# A minibinder against a bacterial four helix bundle protein

The binder covers a surface that joins a stretch near the target's N terminus, a patch in the middle of its chain and its C-terminal helix. Aromatic and aliphatic side chains lie there among charged ones. The target is a bacterial four helix bundle protein, and the binder is an 87-residue minibinder that meets it mainly through helices 1 and 4.

Target sequence: MNKIRSYRDLEVYQRSYKLSVIVCTKIVFKLPAEEKFDLVDQLRRSSKAIPRLIAEGFGKKHQKKGFQKYLDDALAEDNETVVSLCHVRDIYSGYVNKDSVQKIIEEYEIIGKQIYKLKQSWDKFC

Starting binder sequence: SPPTKEELIDFLEFLLMKVGDGSIKTREELKKQQLEALERLLEENVDDPENVKFLKEKKEEFVKIVDENPDLTPEEVQLRFVKIVRQ

Backbone model:
């Protein structure tokens, strides 16, 4: 028997978790105080939601459309995170490194593709 | 207690998820991980001749799918093997 199989072993979980830590510790911290209850709050919530929804969906994968529903929700949060990071890049380039934010955006776009492909594969399995 | 059809299916699910999320990209990566899993299940079941027979048969069937169908993607290989195991 292999190790206990977990959502923690999925690359899409690992990548989204790592990026949420970067967003919450290095990006939102740099935004001005006026964004505390707007972009800061939005980015903290949406970035952390992605790995959480993958983990919740994994726990429900044997229920009818259980994984798929949570993966759809995770993809929606990924799209929201991308839009919010585009606002950071374009509005607050004086506070953040524009190229660094762009690289994070591109990582989230990869995560979105991984979530969608995982959902497609799981649909075919079911 | 000895693993059987259910435990093999659980492992097939997991490898399919790794194919789906991009962790496994090639047929060679899938074949390696699938065969490693089957060998571990065989080792765990060495004292149960019926389970050993079942697992050896599924191992041969998996290799046959991979070798006889060079145009199948990793996902297609895995889905085809899942179907055979579920029968």
């Amino acid at each position: 028997m292999n190790k206990i199989r977990s959502y923690r072993d999925l690359e899409v979980y690992q990548r989204s978790y790592k990026l949420s830590v970067i967003v919450c510790t290095k990006i939102v911290f740099k935004l001005p105080a006026e964004e505390k209850f707007d972009l800061v709050d939005q980015l903290r919530r949406s970035s952390k939601a992605i790995p959480r929804l993958i983990a919740e969906g994994f726990g429900k994968k044997h229920q009818k459309k259980g994984f798929q529903k949570y993966l759809d929700d995770a993809l929606a949060e990924d799209n929201e995170t991308v839009v919010s990071l585009c606002h950071v890049r374009d509005i607050y380039s004086g506070y953040v490194n524009k190229d660094s934010v762009q690289k994070i955006i591109e990582e989230y776009e990869i995560i979105g593709k991984q979530i969608y492909k995982l959902k497609q594969s799981w649909d075919k399995f079911c | 207690s000895p693993p059987t059809k259910e435990e093999l299916i659980d492992f097939l699910e997991f490898l399919l998820m790794k194919v789906g999320d991009g962790s496994i990209k090639t047929r060679e990566e899938l074949k390696k991980q699938q065969l490693e899993a089957l060998e571990r299940l065989l080792e765990e079941n060495v004292d149960d001749p019926e389970n050993v027979k079942f697992l050896k048969e599924k191992k041969e069937e998996f290799v046959k799918i991979v070798d006889e169908n060079p145009d199948l993607t990793p996902e297609e290989v895995q889905l085809r093997f899942v179907k055979i195991v579920r029968q």

All structures here are computer models, and every outcome is predicted from them rather than measured. Each trial makes one or more swaps in the parent, the best design up to that point.

## F11Y, M17L and G20L

Together, F11Y, M17L and G20L bring a large predicted loss, and the binder cannot be placed reliably. In the parent, Phe11 rests against target Arg5, Met17 nestles among target Phe58, Lys61, Phe67, Leu118 and Trp122, and Gly20 forms a backbone hydrogen bond with target Leu118. Leucine may fit poorly in place of flexible methionine or tiny glycine, but the effects cannot be separated.

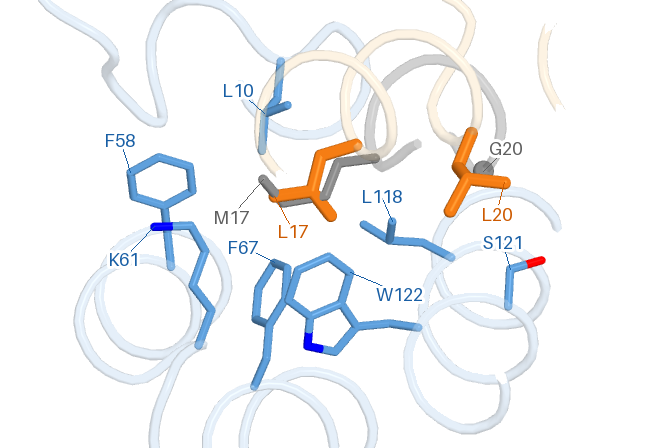
M17L and G20L near target Phe58, Phe67, Leu118 and Trp122, with old side chains gray, new ones orange and target residues blue. Throughout, dashed lines are the polar contacts of just the one model drawn; the discussion ignores those that don't recur across predictions.

## F11D and A37V

The pair F11D and A37V is predicted to be harmless, though no improvement, so the parent stays. Asp11 forms a salt bridge with target Arg5, where phenylalanine lay against the side chain. Arginine can partner either a ring or a carboxylate, which may explain the even trade. Binder position 37 stays clear of the target.

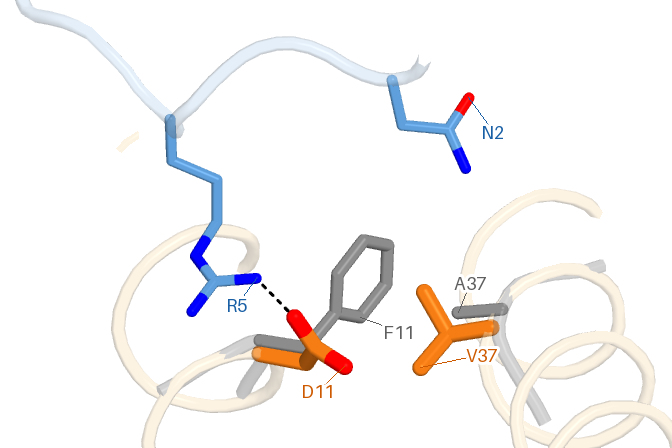
F11D and A37V, with target Asn2 and Arg5.

## L16V

L16V is predicted to be helpful and enters the parent. Valine lies against target Ser121 and Phe125, just as leucine did. The shorter side chain may sit more comfortably against this helix, but the unchanged contacts do not establish why.

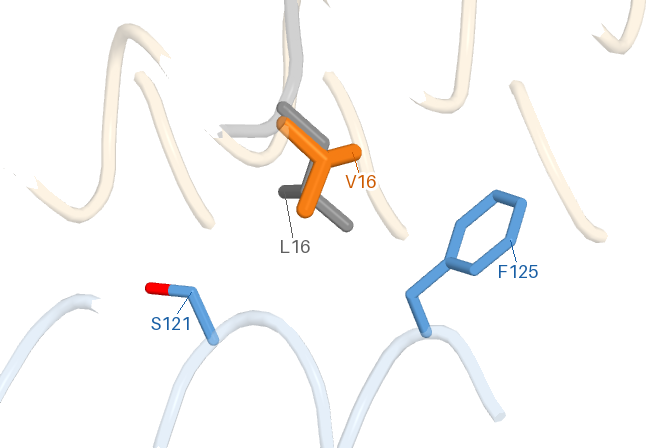
L16V beside target Ser121 and Phe125.

## K18L and R40E

The calculation strongly disfavors K18L with R40E. Leu18 presses against target Leu10, which lysine only grazed. Glu40 removes a like-charge pairing with target Lys3 but gives up contact with target Met1. The binder also shifts: its Val16 leaves target Ser121, its Asp21 leaves target Leu10, and its Lys25 loses a salt bridge to target Glu11. Two sensible-looking local changes seem to cost more elsewhere.

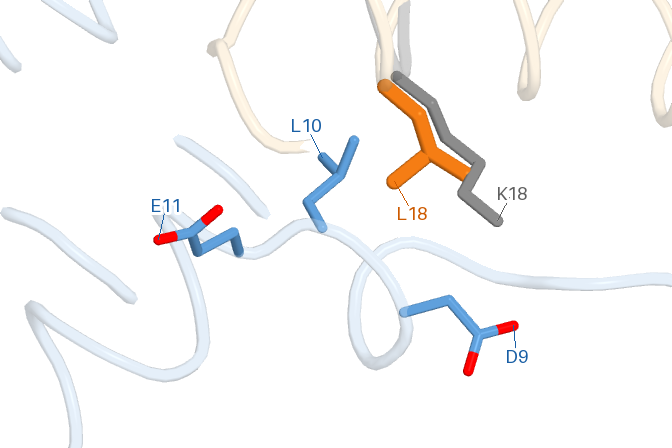
K18L with target Asp9, Leu10 and Glu11.

## S1E, K5E and D21F

The predicted effect of S1E, K5E and D21F is strongly negative, leaving no dependable model of the complex. Binder positions 1 and 5 had no lasting target contact. Asp21, however, fits against target Leu10, Val12 and Leu118 and hydrogen bonds to the backbone of target Glu11 and Val12. Phenylalanine cannot make those side-chain bonds, so it is the likeliest cause.

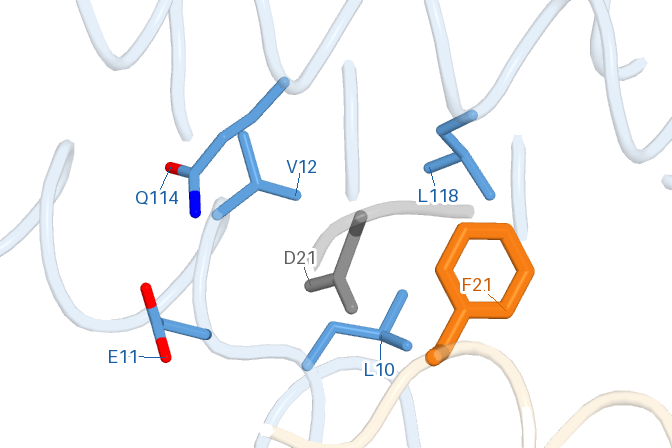
D21F overlaid on the parent's pose, with target Leu10, Glu11, Val12, Gln114 and Leu118.

## F14H, K32E and K58M

F14H, K32E and K58M give a predicted gain, and all three are carried forward. His14 keeps phenylalanine's contacts with target Arg5 and Asp9, reaches target Phe58 and adds a hydrogen bond to Asp9. A ring that can donate a hydrogen bond plausibly suits this partly charged spot. Binder positions 32 and 58 lie outside the interface, though they may share the credit.

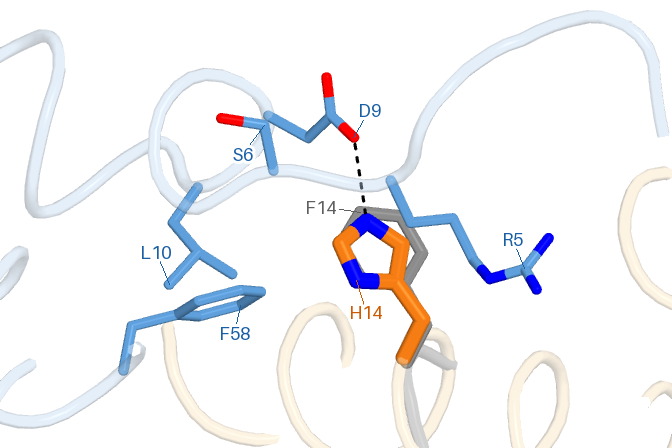
F14H among target Arg5, Ser6, Asp9, Leu10 and Phe58.

## D10N and R40N

D10N and R40N leave predicted binding about where it was, and neither is kept. Asn10 skims target Arg5, as aspartate did. Arg40 brushed target Met1 and Asn2, and Asn40 brushes only Met1. Binder Glu75 gains a salt bridge to target Lys117, without evident benefit. The charges at these two peripheral positions appear dispensable.

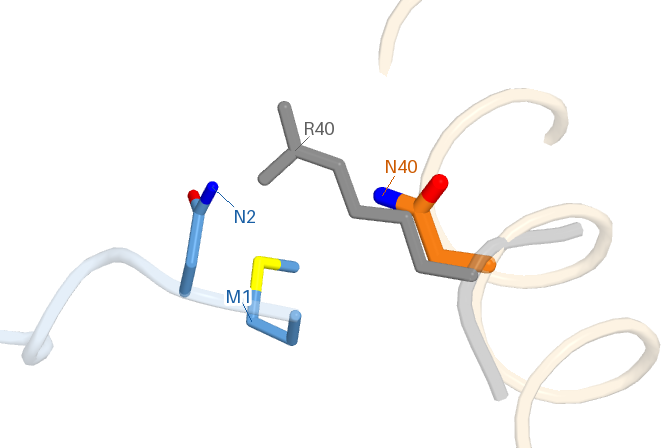
R40N near target Met1 and Asn2.

## E75K

E75K alone is predicted to be very harmful, and the binder's position becomes uncertain. Glu75, on helix 4, hydrogen bonds to target Ser121 and forms a salt bridge with target Lys124. Lysine would put a positive charge beside both Lys124 and nearby target Lys117, probably turning attraction into repulsion.

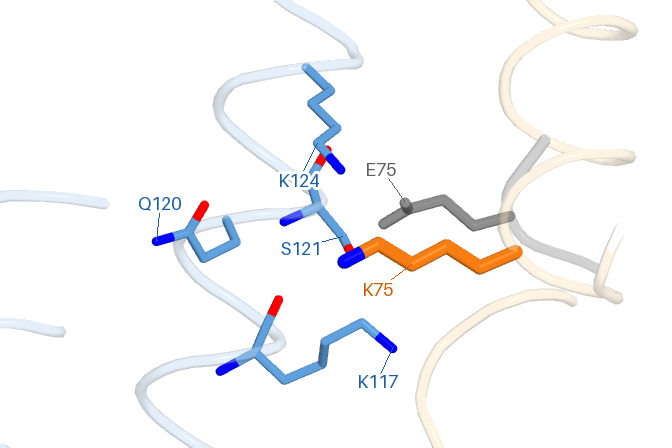
E75K overlaid on the parent's pose, with target Lys117, Gln120, Ser121 and Lys124.

## D21W, R40N and L41F

A large predicted loss follows D21W, R40N and L41F, with no reliable placement of the binder. R40N was tolerated earlier, and binder Leu41 has no steady role at the interface. Suspicion falls on Trp21, which is far bulkier than aspartate and cannot accept hydrogen bonds from the backbone of target Glu11 and Val12.

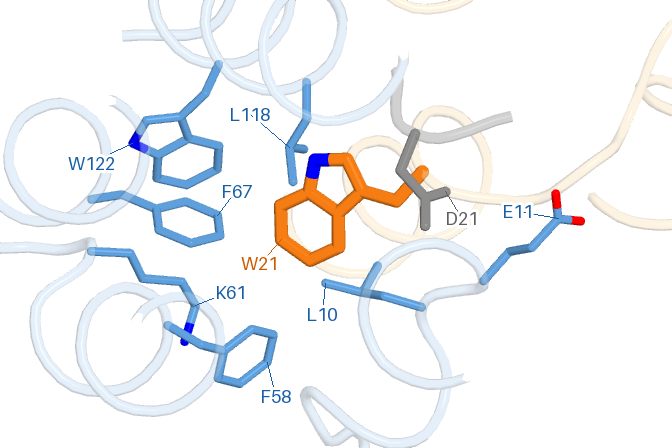
D21W overlaid on the parent's pose, with target Leu10, Glu11, Phe58, Leu118 and Trp122.

## R86M

R86M is disfavored by the calculation. Arg86, near the binder's C terminus, hydrogen bonds to the backbone of target Phe125. Methionine lies against that residue but has no side-chain donor, and binder Glu75 also loses its close fit against target Ser121. Nonpolar contact apparently does not make up for the polar bond.

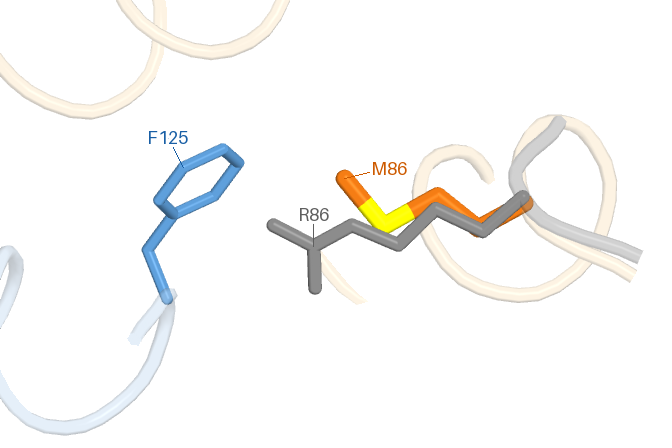
R86M beside target Phe125.

## S23P, E44R and E75M

Combining S23P, E44R and E75M is predicted to be very harmful, and no trustworthy complex emerges. Proline removes the hydroxyl of binder Ser23, a loop residue that hydrogen bonds to the backbone of target Glu11. Met75 cannot reproduce glutamate's polar links to target Ser121 and Lys124. Either loss could matter, while binder position 44 had no regular target contact.

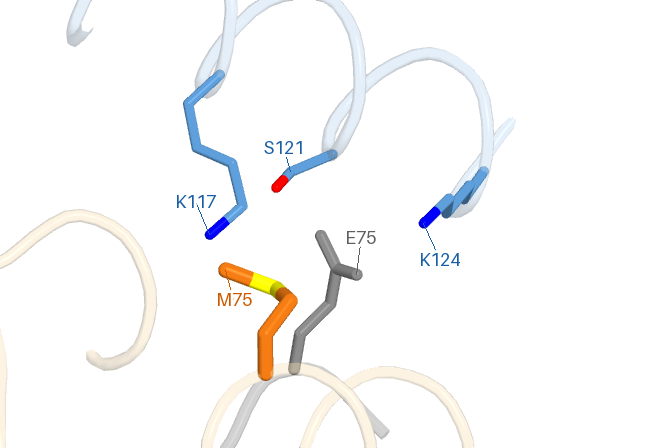
E75M overlaid on the parent's pose, with target Lys117, Ser121 and Lys124.

## L12I and Q78I

L12I and Q78I are strongly favored by the calculation, and both join the parent. Binder position 12 only grazes target Phe125 before and after, position 78 makes no steady target contact, and binder Glu75 loses its close fit against target Ser121. These contacts do not explain the gain. The isoleucines might improve the binder's own packing around helices 1 and 4, but that is conjecture.

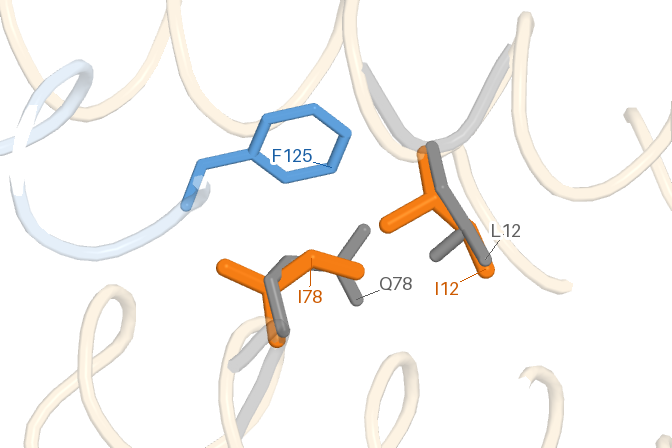
L12I and Q78I, with target Phe125.

## F11I and D21E

For F11I with D21E, the predicted effect is strongly negative, and the binding arrangement is left unresolved. Isoleucine removes the ring that lay against target Arg5, although aspartate was tolerated there. Glu21 keeps its charge but is one carbon longer, which may misalign its carboxylate with the backbone of target Glu11 and Val12. Length may matter here as well as charge.

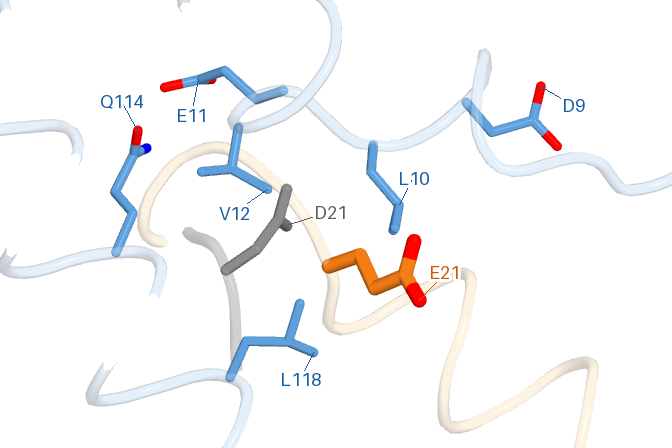
D21E overlaid on the parent's pose, with target Asp9, Leu10, Glu11, Val12, Gln114 and Leu118.

## G20W and V82P

G20W and V82P produce a large predicted loss, and the model cannot settle on a placement. Gly20 brings the binder's backbone right up to target Leu118, probably leaving no room for tryptophan. Val82 rests on target Phe125, and a proline there is likely to distort helix 4. Either swap could suffice.

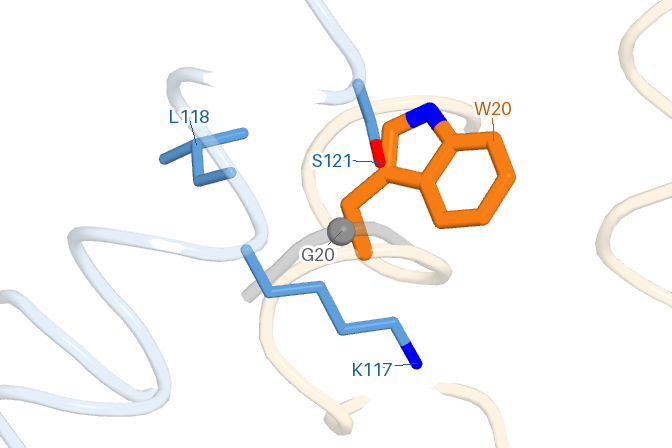
G20W near target Lys117, Leu118 and Ser121.

## G22Q, L79D and R86M

The calculation weighs heavily against G22Q, L79D and R86M. Gln22, like glycine, touches the target only lightly. Leu79 lay against target Lys124 and Phe125, whereas Asp79 merely skims Lys124, and Met86 loses arginine's hold on Phe125. On helix 1, binder Phe11 and His14 leave target Arg5, while His14 and Met17 pick up target Ile4. R86M was already unfavorable alone, and stripping more contact from Phe125 probably adds to the cost.

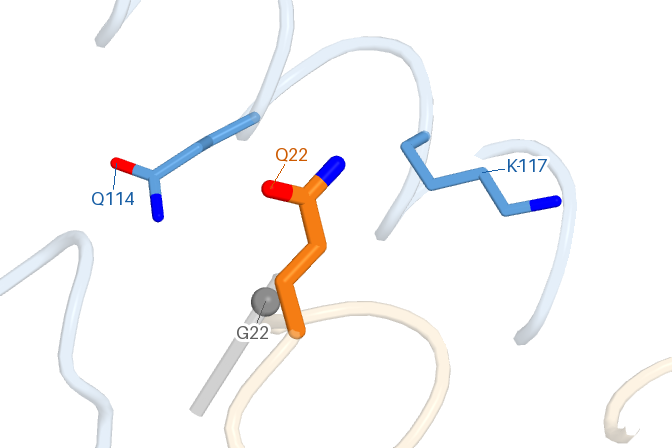
G22Q near target Gln114 and Lys117.

## M17I and D21F

M17I with D21F is predicted to be very harmful. Ile17 keeps target Lys61, Leu118 and Trp122 and gains Ile4, but misses the rings of Phe58 and Phe67 that methionine reached. Phe21 lies against target Ile4, Leu10 and Glu11, without aspartate's hydrogen bonds to the target backbone. Binder His14 also loses its bond to target Asp9. New contacts near the target's N terminus do not seem to compensate.

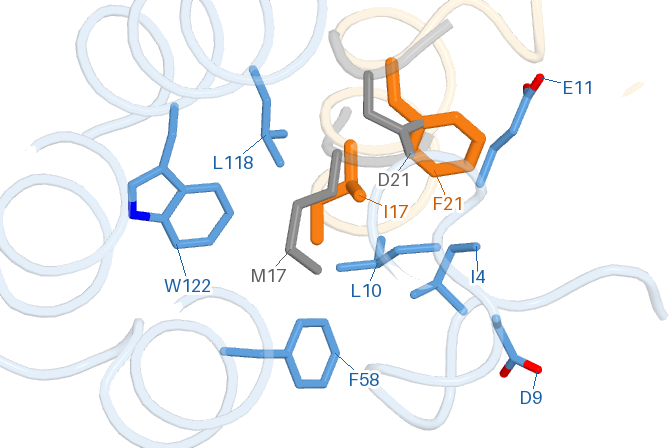
M17I and D21F with target Ile4, Leu10, Glu11, Phe58, Leu118 and Trp122.

## D10W

The predicted effect of D10W is negative. Tryptophan lies against target Arg5, which aspartate hardly reached, so the added contact does not explain the loss. Since asparagine was tolerated here, a bulky ring at the interface edge is a likelier problem than the missing charge.

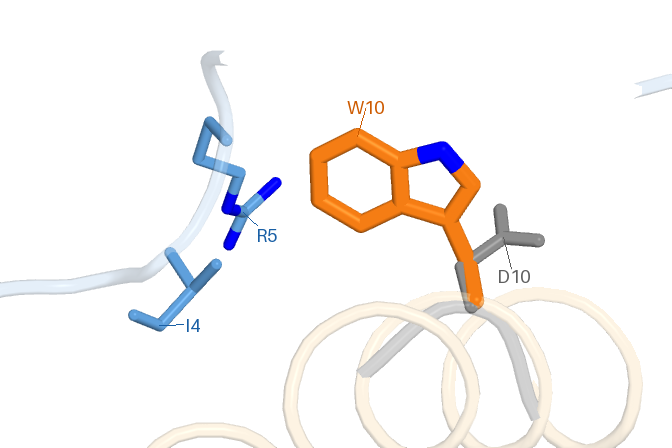
D10W beside target Ile4 and Arg5.

## E7W and E13Q

E7W and E13Q are strongly disfavored in the prediction. Trp7 reaches target Met1, where glutamate had no lasting contact. Gln13 stays against target Lys61, Trp122 and Phe125 but loses glutamate's hydrogen bond and contact with target His62. A carboxylate may suit this site beside lysine and histidine better than an amide, though Trp7 could also contribute.

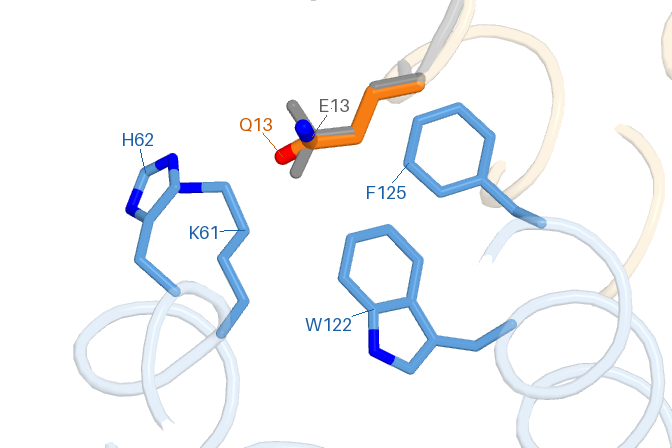
E13Q among target Lys61, His62, Trp122 and Phe125.

## S23P, R27L and L79A

With S23P, R27L and L79A, the predicted loss is large and the binder has no well-defined position. Pro23 again removes the hydroxyl facing the backbone of target Glu11, and Ala79 is probably too short to cover target Lys124 and Phe125 as leucine did. Binder Arg27 had no steady target contact. No single swap can be blamed.

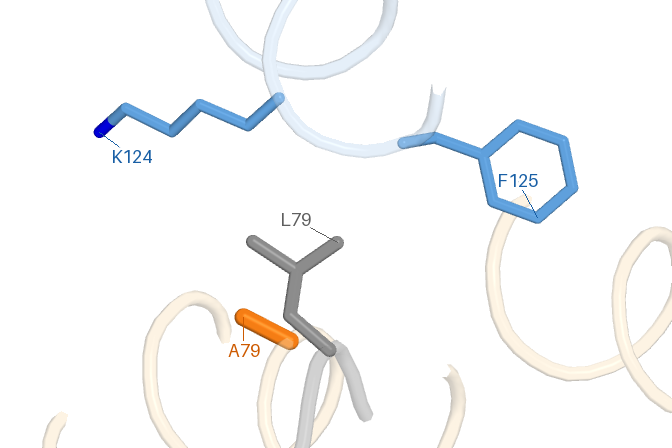
L79A overlaid on the parent's pose, with target Lys124 and Phe125.

## The resulting design

The best design carries L12I, F14H, L16V, K32E, K58M and Q78I. It is predicted to be far better than the start, and its interface is modeled with confidence.

Final binder sequence: SPPTKEELIDFIEHLVMKVGDGSIKTREELKEQQLEALERLLEENVDDPENVKFLKEMKEEFVKIVDENPDLTPEEVILRFVKIVRQ

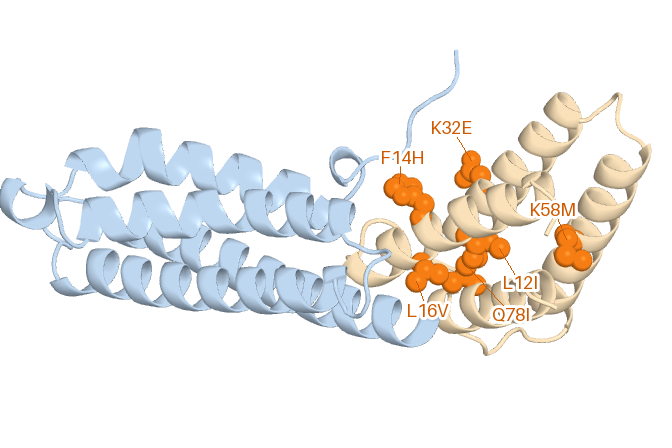
The final complex, with the target pale blue, the binder pale orange and side chains that differ from the start as orange spheres.

## What this target wants

The predictions favor a close fit along binder helix 1: flexible Met17 in the target's aromatic pocket, Gly20 against target Leu118, and short, acidic Asp21 at the backbone of target Glu11 and Val12. Every variant that alters these positions fares much worse, though always with several swaps at once. Valine is preferred to leucine at binder position 16, and position 11 accepts phenylalanine or aspartate against target Arg5. With less certainty, the models support binder Glu13 at target His62, His14 at target Asp9, and Ser23 and Lys25 at target Glu11.

On helix 4, they favor acidic Glu75 facing target Ser121 and Lys124, nonpolar Leu79 and Val82 against target Phe125, and Arg86 as a donor to that residue's backbone. The isoleucines at binder positions 12 and 78 are favored as a pair, despite scarcely meeting the target.

The calculations argue against lysine at binder position 75, methionine at 86 and tryptophan at 10. They also suggest avoiding bulk at 20 and 21, proline at 23 and 82, and trading hydrogen bonds to the target's backbone for extra nonpolar contact.